# Designing an antibody against a Saccharopolyspora anti-anti-sigma factor

The target, an anti-anti-sigma factor from Saccharopolyspora: MVSNADSPGPVPPQRGGSRRAPGPAPGALRVRVFQPGEGVVVVQVEGELDLAARNLLTGPLNEQLEAAVTVLVLDLSHVTFINSEGAAALVEARRLAEGRRTELVLVSSRAVDRLLRLLELTGRFNYAAREESSAR

The starting antibody Fv, numbered sequentially along each chain: VH: QVQLVESGGGVVQPGRSLRLSCAASGFTLSDYNMHWVRQTTGKGLEWVAIILYGIDLQYYADSVKGRLTISRDNSKNTLYLQMNSLRVEDTALYYCARDMESVITDNDEESIWGQGTMVTVSS VL: DIQMTQSPSTLSASVGDRVTITCRASQSAKDNLAWYQQKPGKAPNLLIYKASSLQSGVPSRFSGSGSGTEFTLTISSLQPDDFATYYCQQEKGRITFGQGTRVEIK

Predicted starting complex, target first:
């Protein structure tokens, strides 16, 4: 039996550089960073938070956490999977925020809650209620 | 087809209230950050408010903070702007918009605006 | 807030002209800059995001450049459909828009 069909594995489509607007790769980590209010940075994360998270999460955080930022909201509500490397990225984000005297607030998801509980890291973070939340 | 349709504008006196609606079709509103943006001939485009996806976090421009409130009703797939204590300077064409920017996605459906609803505040 | 200043406010041009619009930020917006086109009676339409990325469906005669505090929108050969008002918009901080540039027929 000759197998010349590669598994159509979960290799995400190439991003950028194409005339076609490629759809988002399933499970790929997506990060958006913005400042909706004075002293507040929001980081919204979608998809799978794993080994790749360090480059896509830590880099933008370093660029956005300036001396005037007092609150960082890390929105993980659309994170569908997280592993130990993803958890390490969250711990690193906390340490970065502490070094800048910035309060880190997590918006969690079921996957994140479960993993942090398993790793006994739940108490390491402050969590947003699923209500109006403003870094006032 | 993805569409946003605003309604609820009108002529009101200063100090009164008005609620704008923005009906979304073709997508689930709660999956996106949503905005209100207003436009006048004098000031051009002015961002008013944002509500974040998946959570009730809202942020406002300083000019409207405490008077205008953005919210959504996911069962009706509708965004709202509750406008209280209206002032003459709130007179504008009000747009709702699905978030225009994502650092990750190249999808041409990222930036969708309605056609706007006019609010006139005059004595 | 980061203030955005566009120049010129009004520009008269002929079909086929190369048109350049400049947007200056009061402090660095990095590359978090978009360009919009708006025709009378219509909502703004996204042309460029991330300073230089062309939105799908936008003609290739449109291009964006710049970072930090200076940004440029260029139309390489103006077409009749391009007579409109153009806005820059930053989102490094709270969203702000430039005051607009109206491109008119000469």
């Amino acid at each position: 039996m000759v197998s010349n069909a590669d598994s159509p594995g979960p290799v995400p489509p190439q991003r950028g550089g194409s005339r076609r607007a490629p759809g988002p790769a399933p499970g790929a980590l997506r990060v958006r960073v913005f400042q909706p209010g004075e002293g507040v940075v929001v980081v919204q994360v979608e998809g799978e938070l794993d080994l790749a998270a360090r480059n896509l999460l830590t880099g933008p955080l370093n660029e956005q956490l300036e001396a005037a930022v007092t609150v960082l909201v890390l929105d993980l509500s659309h994170v569908t999977f997280i592993n130990s490397e993803g958890a390490a990225a969250l711990v690193e984000a906390r340490r970065l925020a502490e070094g800048r005297r910035t309060e880190l607030v997590l918006v969690s998801s079921r996957a994140v809650d479960r993993l942090l509980r398993l790793l006994e890291l739940t108490g390491r973070f402050n969590y947003a209620a699923r209500e109006e939340s403003s870094a006032r | 087809q993805v569409q946003l349709v605003e309604s609820g504008g009108g002529v009101v006196q200063p100090g009164r209230s008005l609620r704008l609606s923005c009906a979304a079709s073709g997508f689930t509103l709660s999956d996106y950050n949503m905005h209100w943006v207003r436009q006048t001939t004098g000031k051009g485009l002015e961002w008013v408010a944002i509500i974040l996806y998946g959570i009730d976090l809202q942020y406002y421009a300083d000019s409207v903070k405490g008077r205008l409130t953005i919210s959504r009703d996911n069962s009706k797939n509708t965004l709202y702007l509750q406008m209280n204590s209206l002032r003459v300077e709130d007179t504008a064409l009000y747009y709702c918009a699905r978030d225009m920017e994502s650092v990750i996605t190249d999808n041409d459906e990222e930036s969708i605006w309605g056609q706007g609803t006019m609010v006139t505040v005059s004595s | 807030d980061i203030q955005m200043t566009q120049s010129p406010s009004t520009l008269s041009a002929s079909v086929g002209d190369r048109v350049t619009i400049t947007c200056r930020a009061s402090q660095s917006a990095k590359d978090n800059l978009a360009w919009y086109q708006q025709k009378p009676g219509k909502a703004p339409n996204l042309l460029i995001y991330k300073a230089s990325s062309l939105q799908s469906g936008v003609p290739s005669r449109f291009s964006g450049s710049g970072s930090g505090t200076e940004f440029t929108l260029t139309i390489s050969s103006l077409q009749p459909d391009d007579f409109a008002t153009y806005y820059c918009q930053q989102e490094k901080g709270r969203i702000t828009f430039g005051q607009g540039t109206r491109v008119e027929i000469k």

All structures and outcomes here are computed predictions, unverified by experiment.

## The heavy-chain CDR-H2 and CDR-H3 loops

Problem, round 1: Heavy-chain D106 forms a salt bridge with target R15. True or false: D106P would boost affinity.

Solution: False; predicted affinity stays level. Proline makes no lasting contact and the binder shifts, so the bridge seems dispensable. The starting design remains the running best.

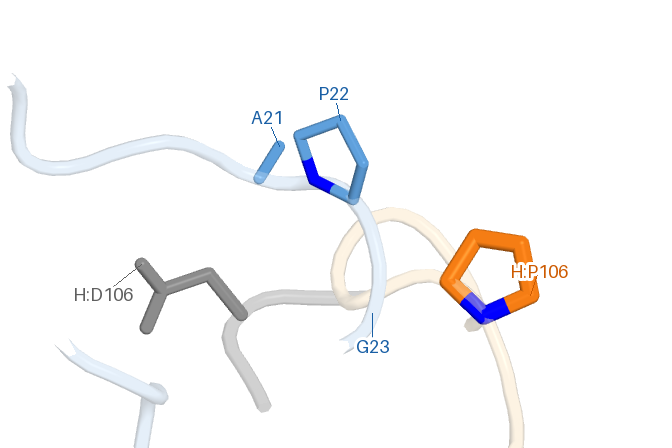
Heavy-chain D106P near target A21, P22 and G23, with the old side chain gray, the new one orange and the target blue. Only one of the repeated predictions is pictured each time, with dashes for its possible hydrogen bonds; some don't hold up in repeat predictions, and the text doesn't count them.

Problem, round 2: Heavy-chain I50 grazes target F34 and P36, L57 meets target V73, Y59 rests against target P36 and V40, and D108 has no regular partner. Does I50F+L57Y+Y59Q+D108V bind more tightly or more loosely?

Solution: Far more loosely, by prediction, with no reliable placement on the target. Losing Y59's ring from a nonpolar patch may hurt, but no substitution is isolated.

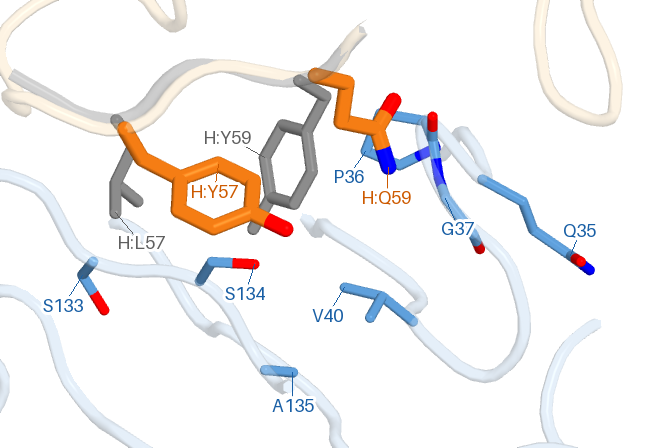
Heavy-chain Y59Q and L57Y near target P36, G37 and V40.

Problem, round 3: Heavy-chain I104 lies against target V31. I'm curious: does I104L leave the target bound more firmly?

Solution: No, just as firmly in the model. Leucine loses the V31 contact, apparently at little cost, and is not kept.

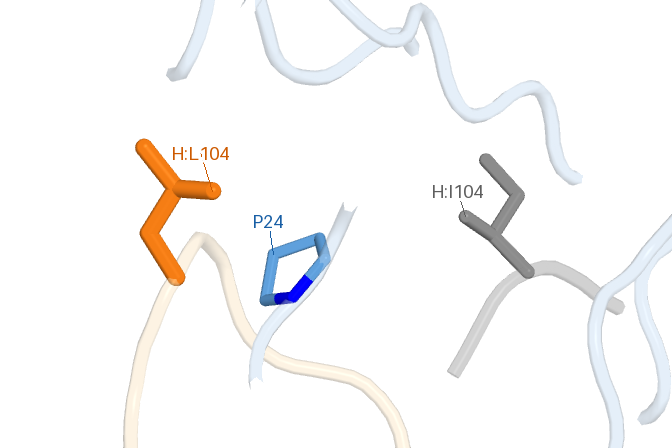
Heavy-chain I104L near target P24.

Problem, round 4: Heavy-chain L52 contacts target F34 and V42, and L57 contacts target V73. Is binding gained or reduced with L52F+L57K?

Solution: Gained, as predicted, making this the running best. F52 extends to target P36 and Q44, while K57 lets go and heavy-chain I55 takes over V73. Broader coverage by the ring may help, but so may the shifted pose.

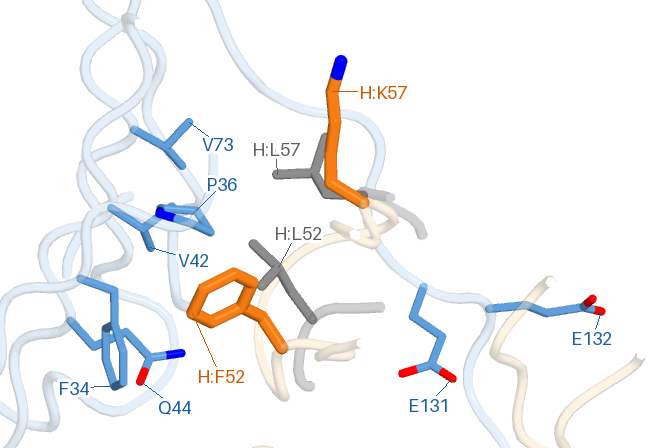
Heavy-chain L52F and L57K by target F34, P36, V42, Q44 and V73.

## The patch around target H78, and the light-chain edge

Problem, round 5: Heavy-chain Y53 leans on target Q44 and H78, and S102 on target R30. Heavy-chain G54 skims target Q44, D75, S77 and V107, and D56 skims target A129 to E131. Would Y53R+G54N+D56N+S102I compromise the hold?

Solution: Unlikely; the modelled hold tightens, and all four carry forward. R53 keeps tyrosine's contacts, adds a salt bridge to target D75, and hydrogen-bonds to H78 and the V45 backbone. N54 hydrogen-bonds to target S77 and H78 and pairs backbones with E131. N56 only brushes E131, and I102 meets target R32. Matching this polar, acidic patch plausibly drives the gain.

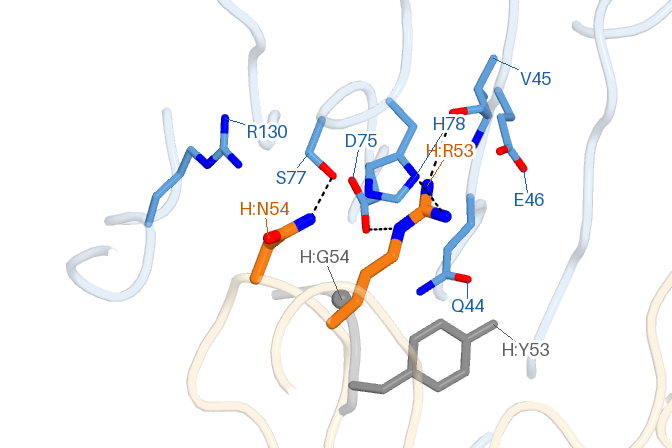
Heavy-chain Y53R and G54N by target Q44, V45, D75, S77 and H78.

Problem, round 6: Heavy-chain R53 bridges to target D75 and I102 touches target R32. Heavy-chain E110 has no regular partner, and light-chain S56 meets target R20. True or false: heavy-chain R53Y+I102W+E110Q with light-chain S56D would boost affinity.

Solution: False; predicted affinity falls sharply. Y53 still touches target Q44 and H78 but lacks arginine's bridge and hydrogen bonds, the likeliest cost. W102 spans target R30 and R32, while Q110 and light-chain D56 engage nothing.

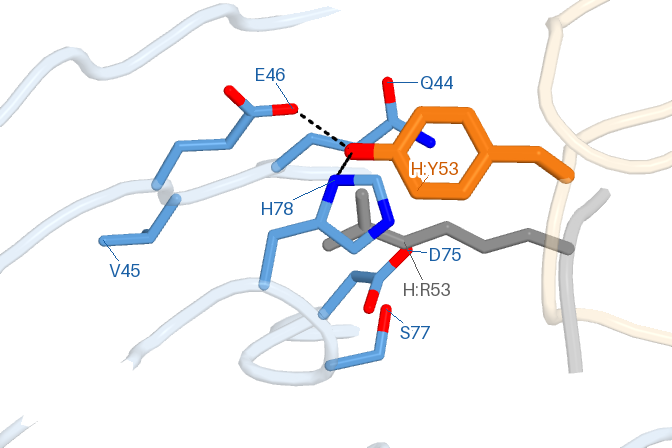
Heavy-chain R53Y by target Q44, V45, D75 and H78.

Problem, round 7: Heavy-chain R53 and N54 bond to the patch around target H78. Light-chain K30 pairs with target E63, and light-chain L54 has no regular partner. Does heavy-chain R53K+N54S with light-chain K30R+L54S bind more tightly or more loosely?

Solution: Much more loosely, the model suggests, and no dependable pose emerges. Lysine keeps the charge but lacks arginine's branched hydrogen-bonding tip, and serine is shorter than asparagine. Either could matter, as could the light-chain substitutions.

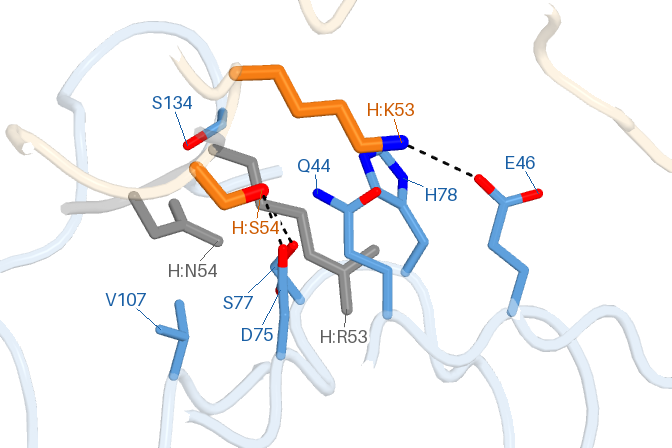
Heavy-chain R53K and N54S near target D75, S77 and H78.

Problem, round 8: Heavy-chain D31 grazes target H78, and N33 hydrogen-bonds to target Q44. Light-chain E91 contacts target F34, while R94 pairs backbones with target Q35 and touches P36. Does heavy-chain D31L+N33R with light-chain E91L+R94S leave the target bound more firmly?

Solution: No, far less firmly by prediction, with the binder's position left uncertain. A long arginine may not fit where N33 meets Q44, though the cause is unresolved.

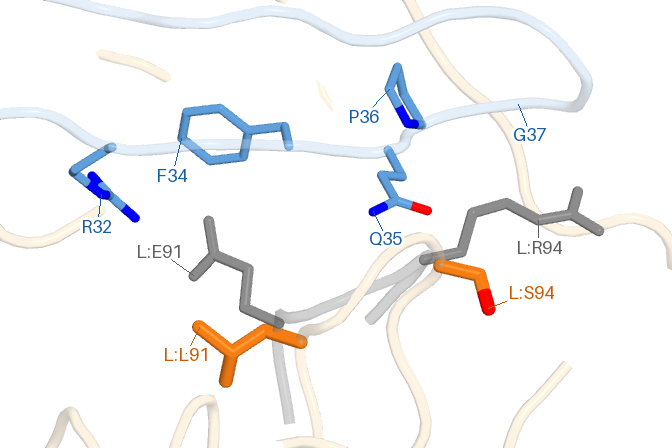
Light-chain E91L and R94S near target F34, Q35 and P36.

## Across the target's strands

Problem, round 9: Heavy-chain F52 covers target F34, P36 and V42, and D99 forms a salt bridge with target R32. Is binding gained or reduced with F52L+D99E?

Solution: Gained in the model, giving a new running best. L52 retains F34 and V42, and E99 trades the bridge for contact with target M1. Heavy-chain I55 also reaches target A128. The contacts offer no clear explanation, but the ring at 52 appears optional.

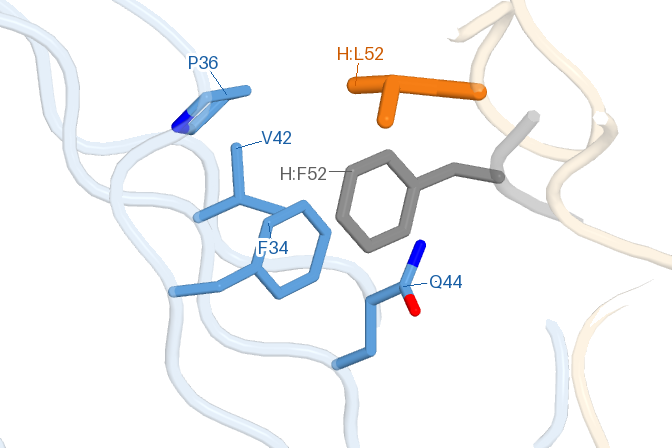
Heavy-chain F52L by target F34, P36, V42 and Q44.

Problem, round 10: Heavy-chain R53 now bridges to both target E46 and D75, and E99 touches target M1. Would R53H+E99L compromise the hold?

Solution: Yes, severely, according to the prediction. H53 hydrogen-bonds to target Q44 and D75 but forms no salt bridge, heavy-chain N54 loses target S77, and L99 finds no partner. A shorter, mostly neutral histidine probably suits the acids poorly.

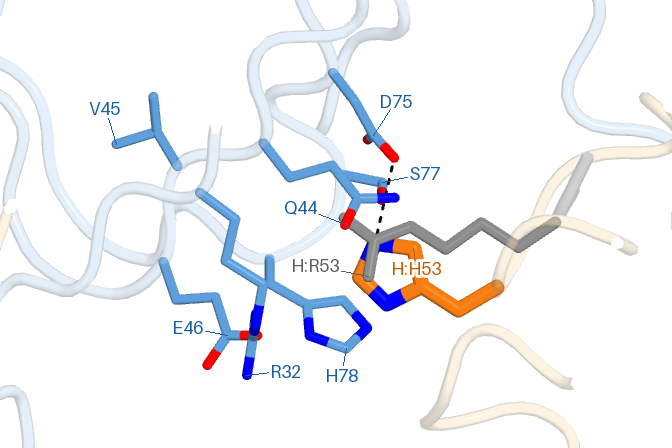
Heavy-chain R53H by target Q44, E46, D75 and H78.

Problem, round 11: Heavy-chain I55 nestles against target V107 and A128, and light-chain K92 skims target F34 and Q35. True or false: heavy-chain I55T with light-chain K92E would boost affinity.

Solution: False; predicted affinity goes down. T55 keeps V107 but loses A128, E92 only brushes Q35, and several CDR-H3 contacts vanish. Smaller, polar threonine may cover this nonpolar spot less well, though the charge reversal could contribute.

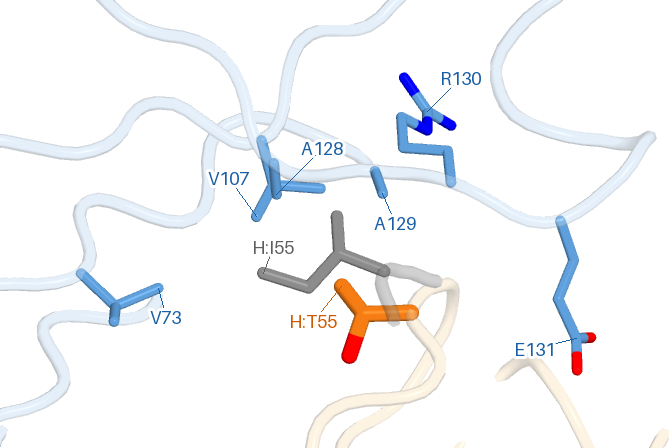
Heavy-chain I55T near target V73, V107 and A128.

Problem, round 12: Heavy-chain R53 pairs with target E46 and D75, and light-chain E91 grazes target V2 and F34. Does heavy-chain R53S with light-chain E91D bind more tightly or more loosely?

Solution: Far more loosely, as computed. S53 manages only a hydrogen bond to target Q44. D91 gains a salt bridge to target R32, which seemingly cannot replace arginine's network.

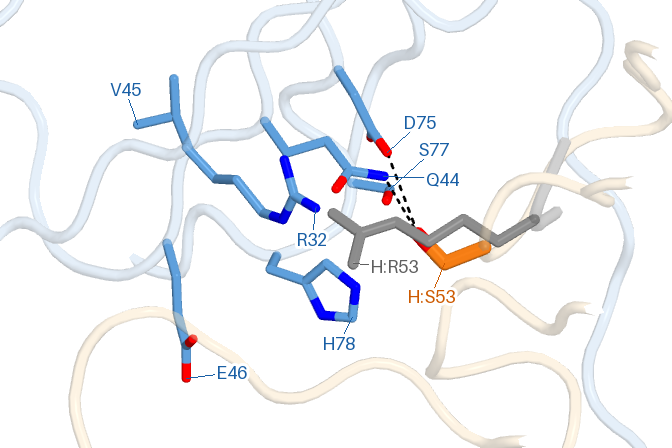
Heavy-chain R53S by target Q44, E46, D75 and H78.

## The target's C-terminal loop and neighboring surface

Problem, round 13: Heavy-chain S30 only brushes target E131, S133 and S134. Does S30I leave the target bound more firmly?

Solution: Yes, more firmly by prediction, and it becomes the running best. I30 settles against E131 and S133, and heavy-chain D31 closes on target H78. This lone substitution earns the credit, probably because isoleucine fills space that serine leaves open.

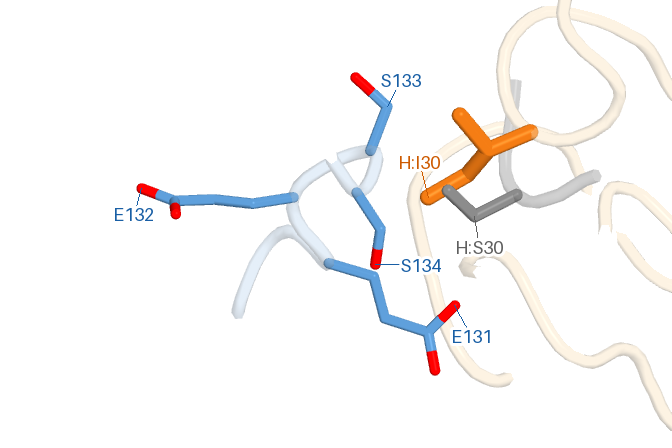
Heavy-chain S30I by target E131, S133 and S134.

Problem, round 14: Heavy-chain I55 contacts target V107 and A128, while E110 has no regular partner. Is binding gained or reduced with I55Y+E110G?

Solution: Neither; predicted binding is about unchanged, so the pair is dropped. Y55 adds target V73, and G110 stays unengaged. Position 55 seems to accept extra bulk without obvious benefit.

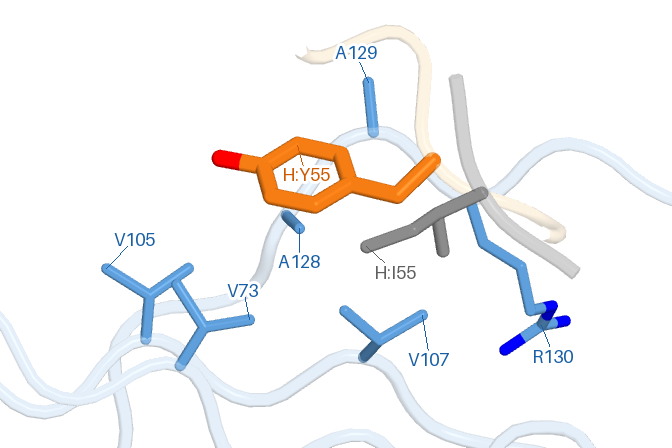
Heavy-chain I55Y by target V73, V107 and A128.

Problem, round 15: Heavy-chain L52 rests against target F34. Would L52W compromise the hold?

Solution: Yes, the modelled hold weakens greatly, and no credible pose remains. Leucine and phenylalanine both fit here, so tryptophan probably exceeds the available room.

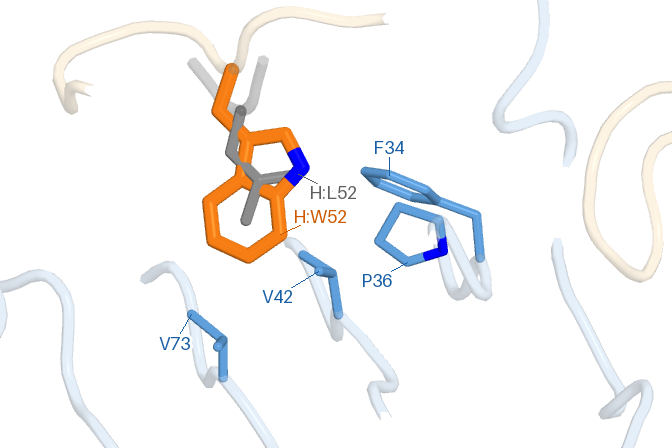
Heavy-chain L52W near target F34, P36 and V42.

Problem, round 16: Heavy-chain E101 lies against target R32 and F34, and light-chain G93 grazes target Q35. True or false: heavy-chain E101Y with light-chain G93S would boost affinity.

Solution: False; predicted affinity stays level, and neither is kept. Y101 retains F34 and makes a backbone hydrogen bond to R32, while S93 still only grazes Q35. The contacts look roughly equivalent.

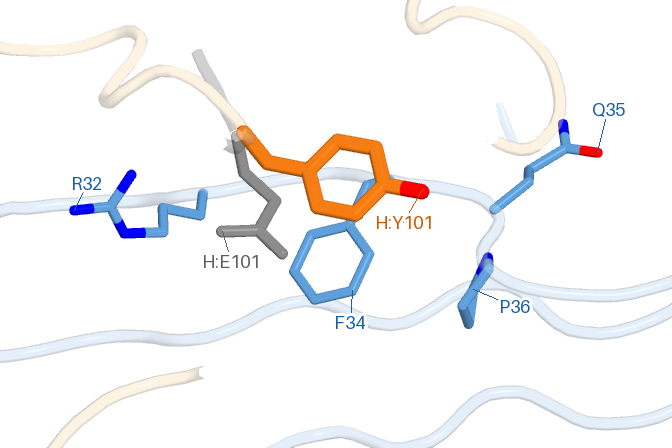
Heavy-chain E101Y by target R32 and F34.

Problem, round 17: Heavy-chain R53 bridges to target E46 and D75, though it sits near the positive target R32. Heavy-chain I112 has no regular partner. Does R53E+I112T bind more tightly or more loosely?

Solution: Much more loosely in the prediction. E53 hydrogen-bonds to target S77 and H78 but puts a negative charge beside D75, while T112 touches nothing. Repulsion replacing attraction is the likely reason.

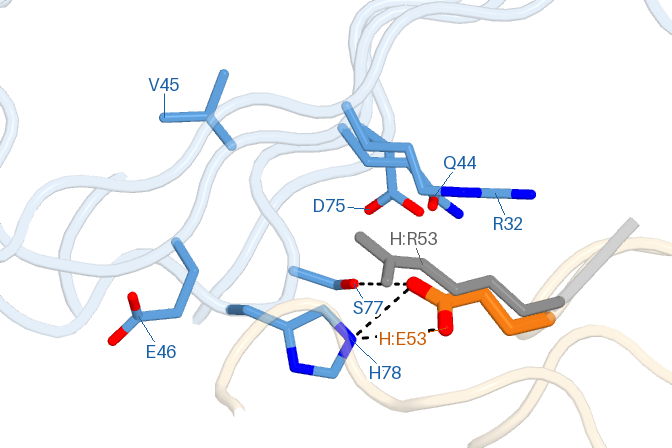
Heavy-chain R53E by target E46, D75, S77 and H78.

## What this target wants

The best design comes from round 13 and is predicted to bind far better than the start, carrying heavy-chain S30I+Y53R+G54N+D56N+L57K+D99E+S102I: VH: QVQLVESGGGVVQPGRSLRLSCAASGFTLIDYNMHWVRQTTGKGLEWVAIILRNINKQYYADSVKGRLTISRDNSKNTLYLQMNSLRVEDTALYYCAREMEIVITDNDEESIWGQGTMVTVSS VL: DIQMTQSPSTLSASVGDRVTITCRASQSAKDNLAWYQQKPGKAPNLLIYKASSLQSGVPSRFSGSGSGTEFTLTISSLQPDDFATYYCQQEKGRITFGQGTRVEIK

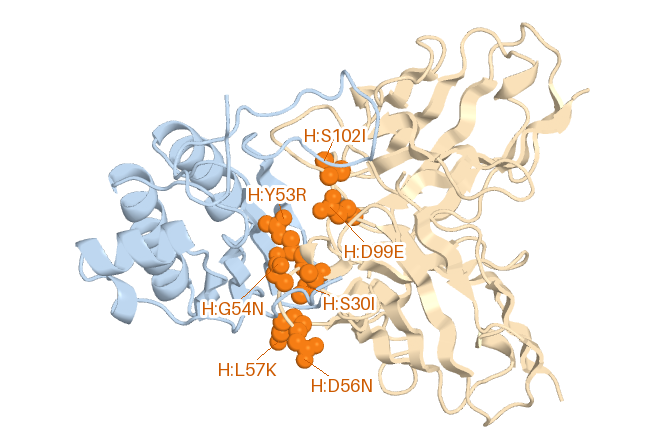
The final complex, with the target pale blue, the binder pale orange and side chains that differ from the start as orange spheres.

The predictions favor arginine at heavy-chain 53, facing target E46 and D75, beside an asparagine at 54 that hydrogen-bonds to target S77 and H78. Every variant replacing that arginine fares much worse, although each carries other substitutions too.

They also favor nonpolar heavy-chain contacts: isoleucine at 30 against target E131 and S133, leucine or phenylalanine at 52 against F34, isoleucine or tyrosine at 55 over V107 and A128, and tyrosine at 59 by P36 and V40. In the final model, heavy-chain N33 bonds to target Q44, E99 bridges to R32, and I104 and T105 hydrogen-bond to the backbone around V31. Light-chain K92 and R94 hold the edge at target E66 and P36.

The predictions argue against tryptophan at heavy-chain 52, a short or acidic residue at 53 and, less certainly, a small polar one at 55.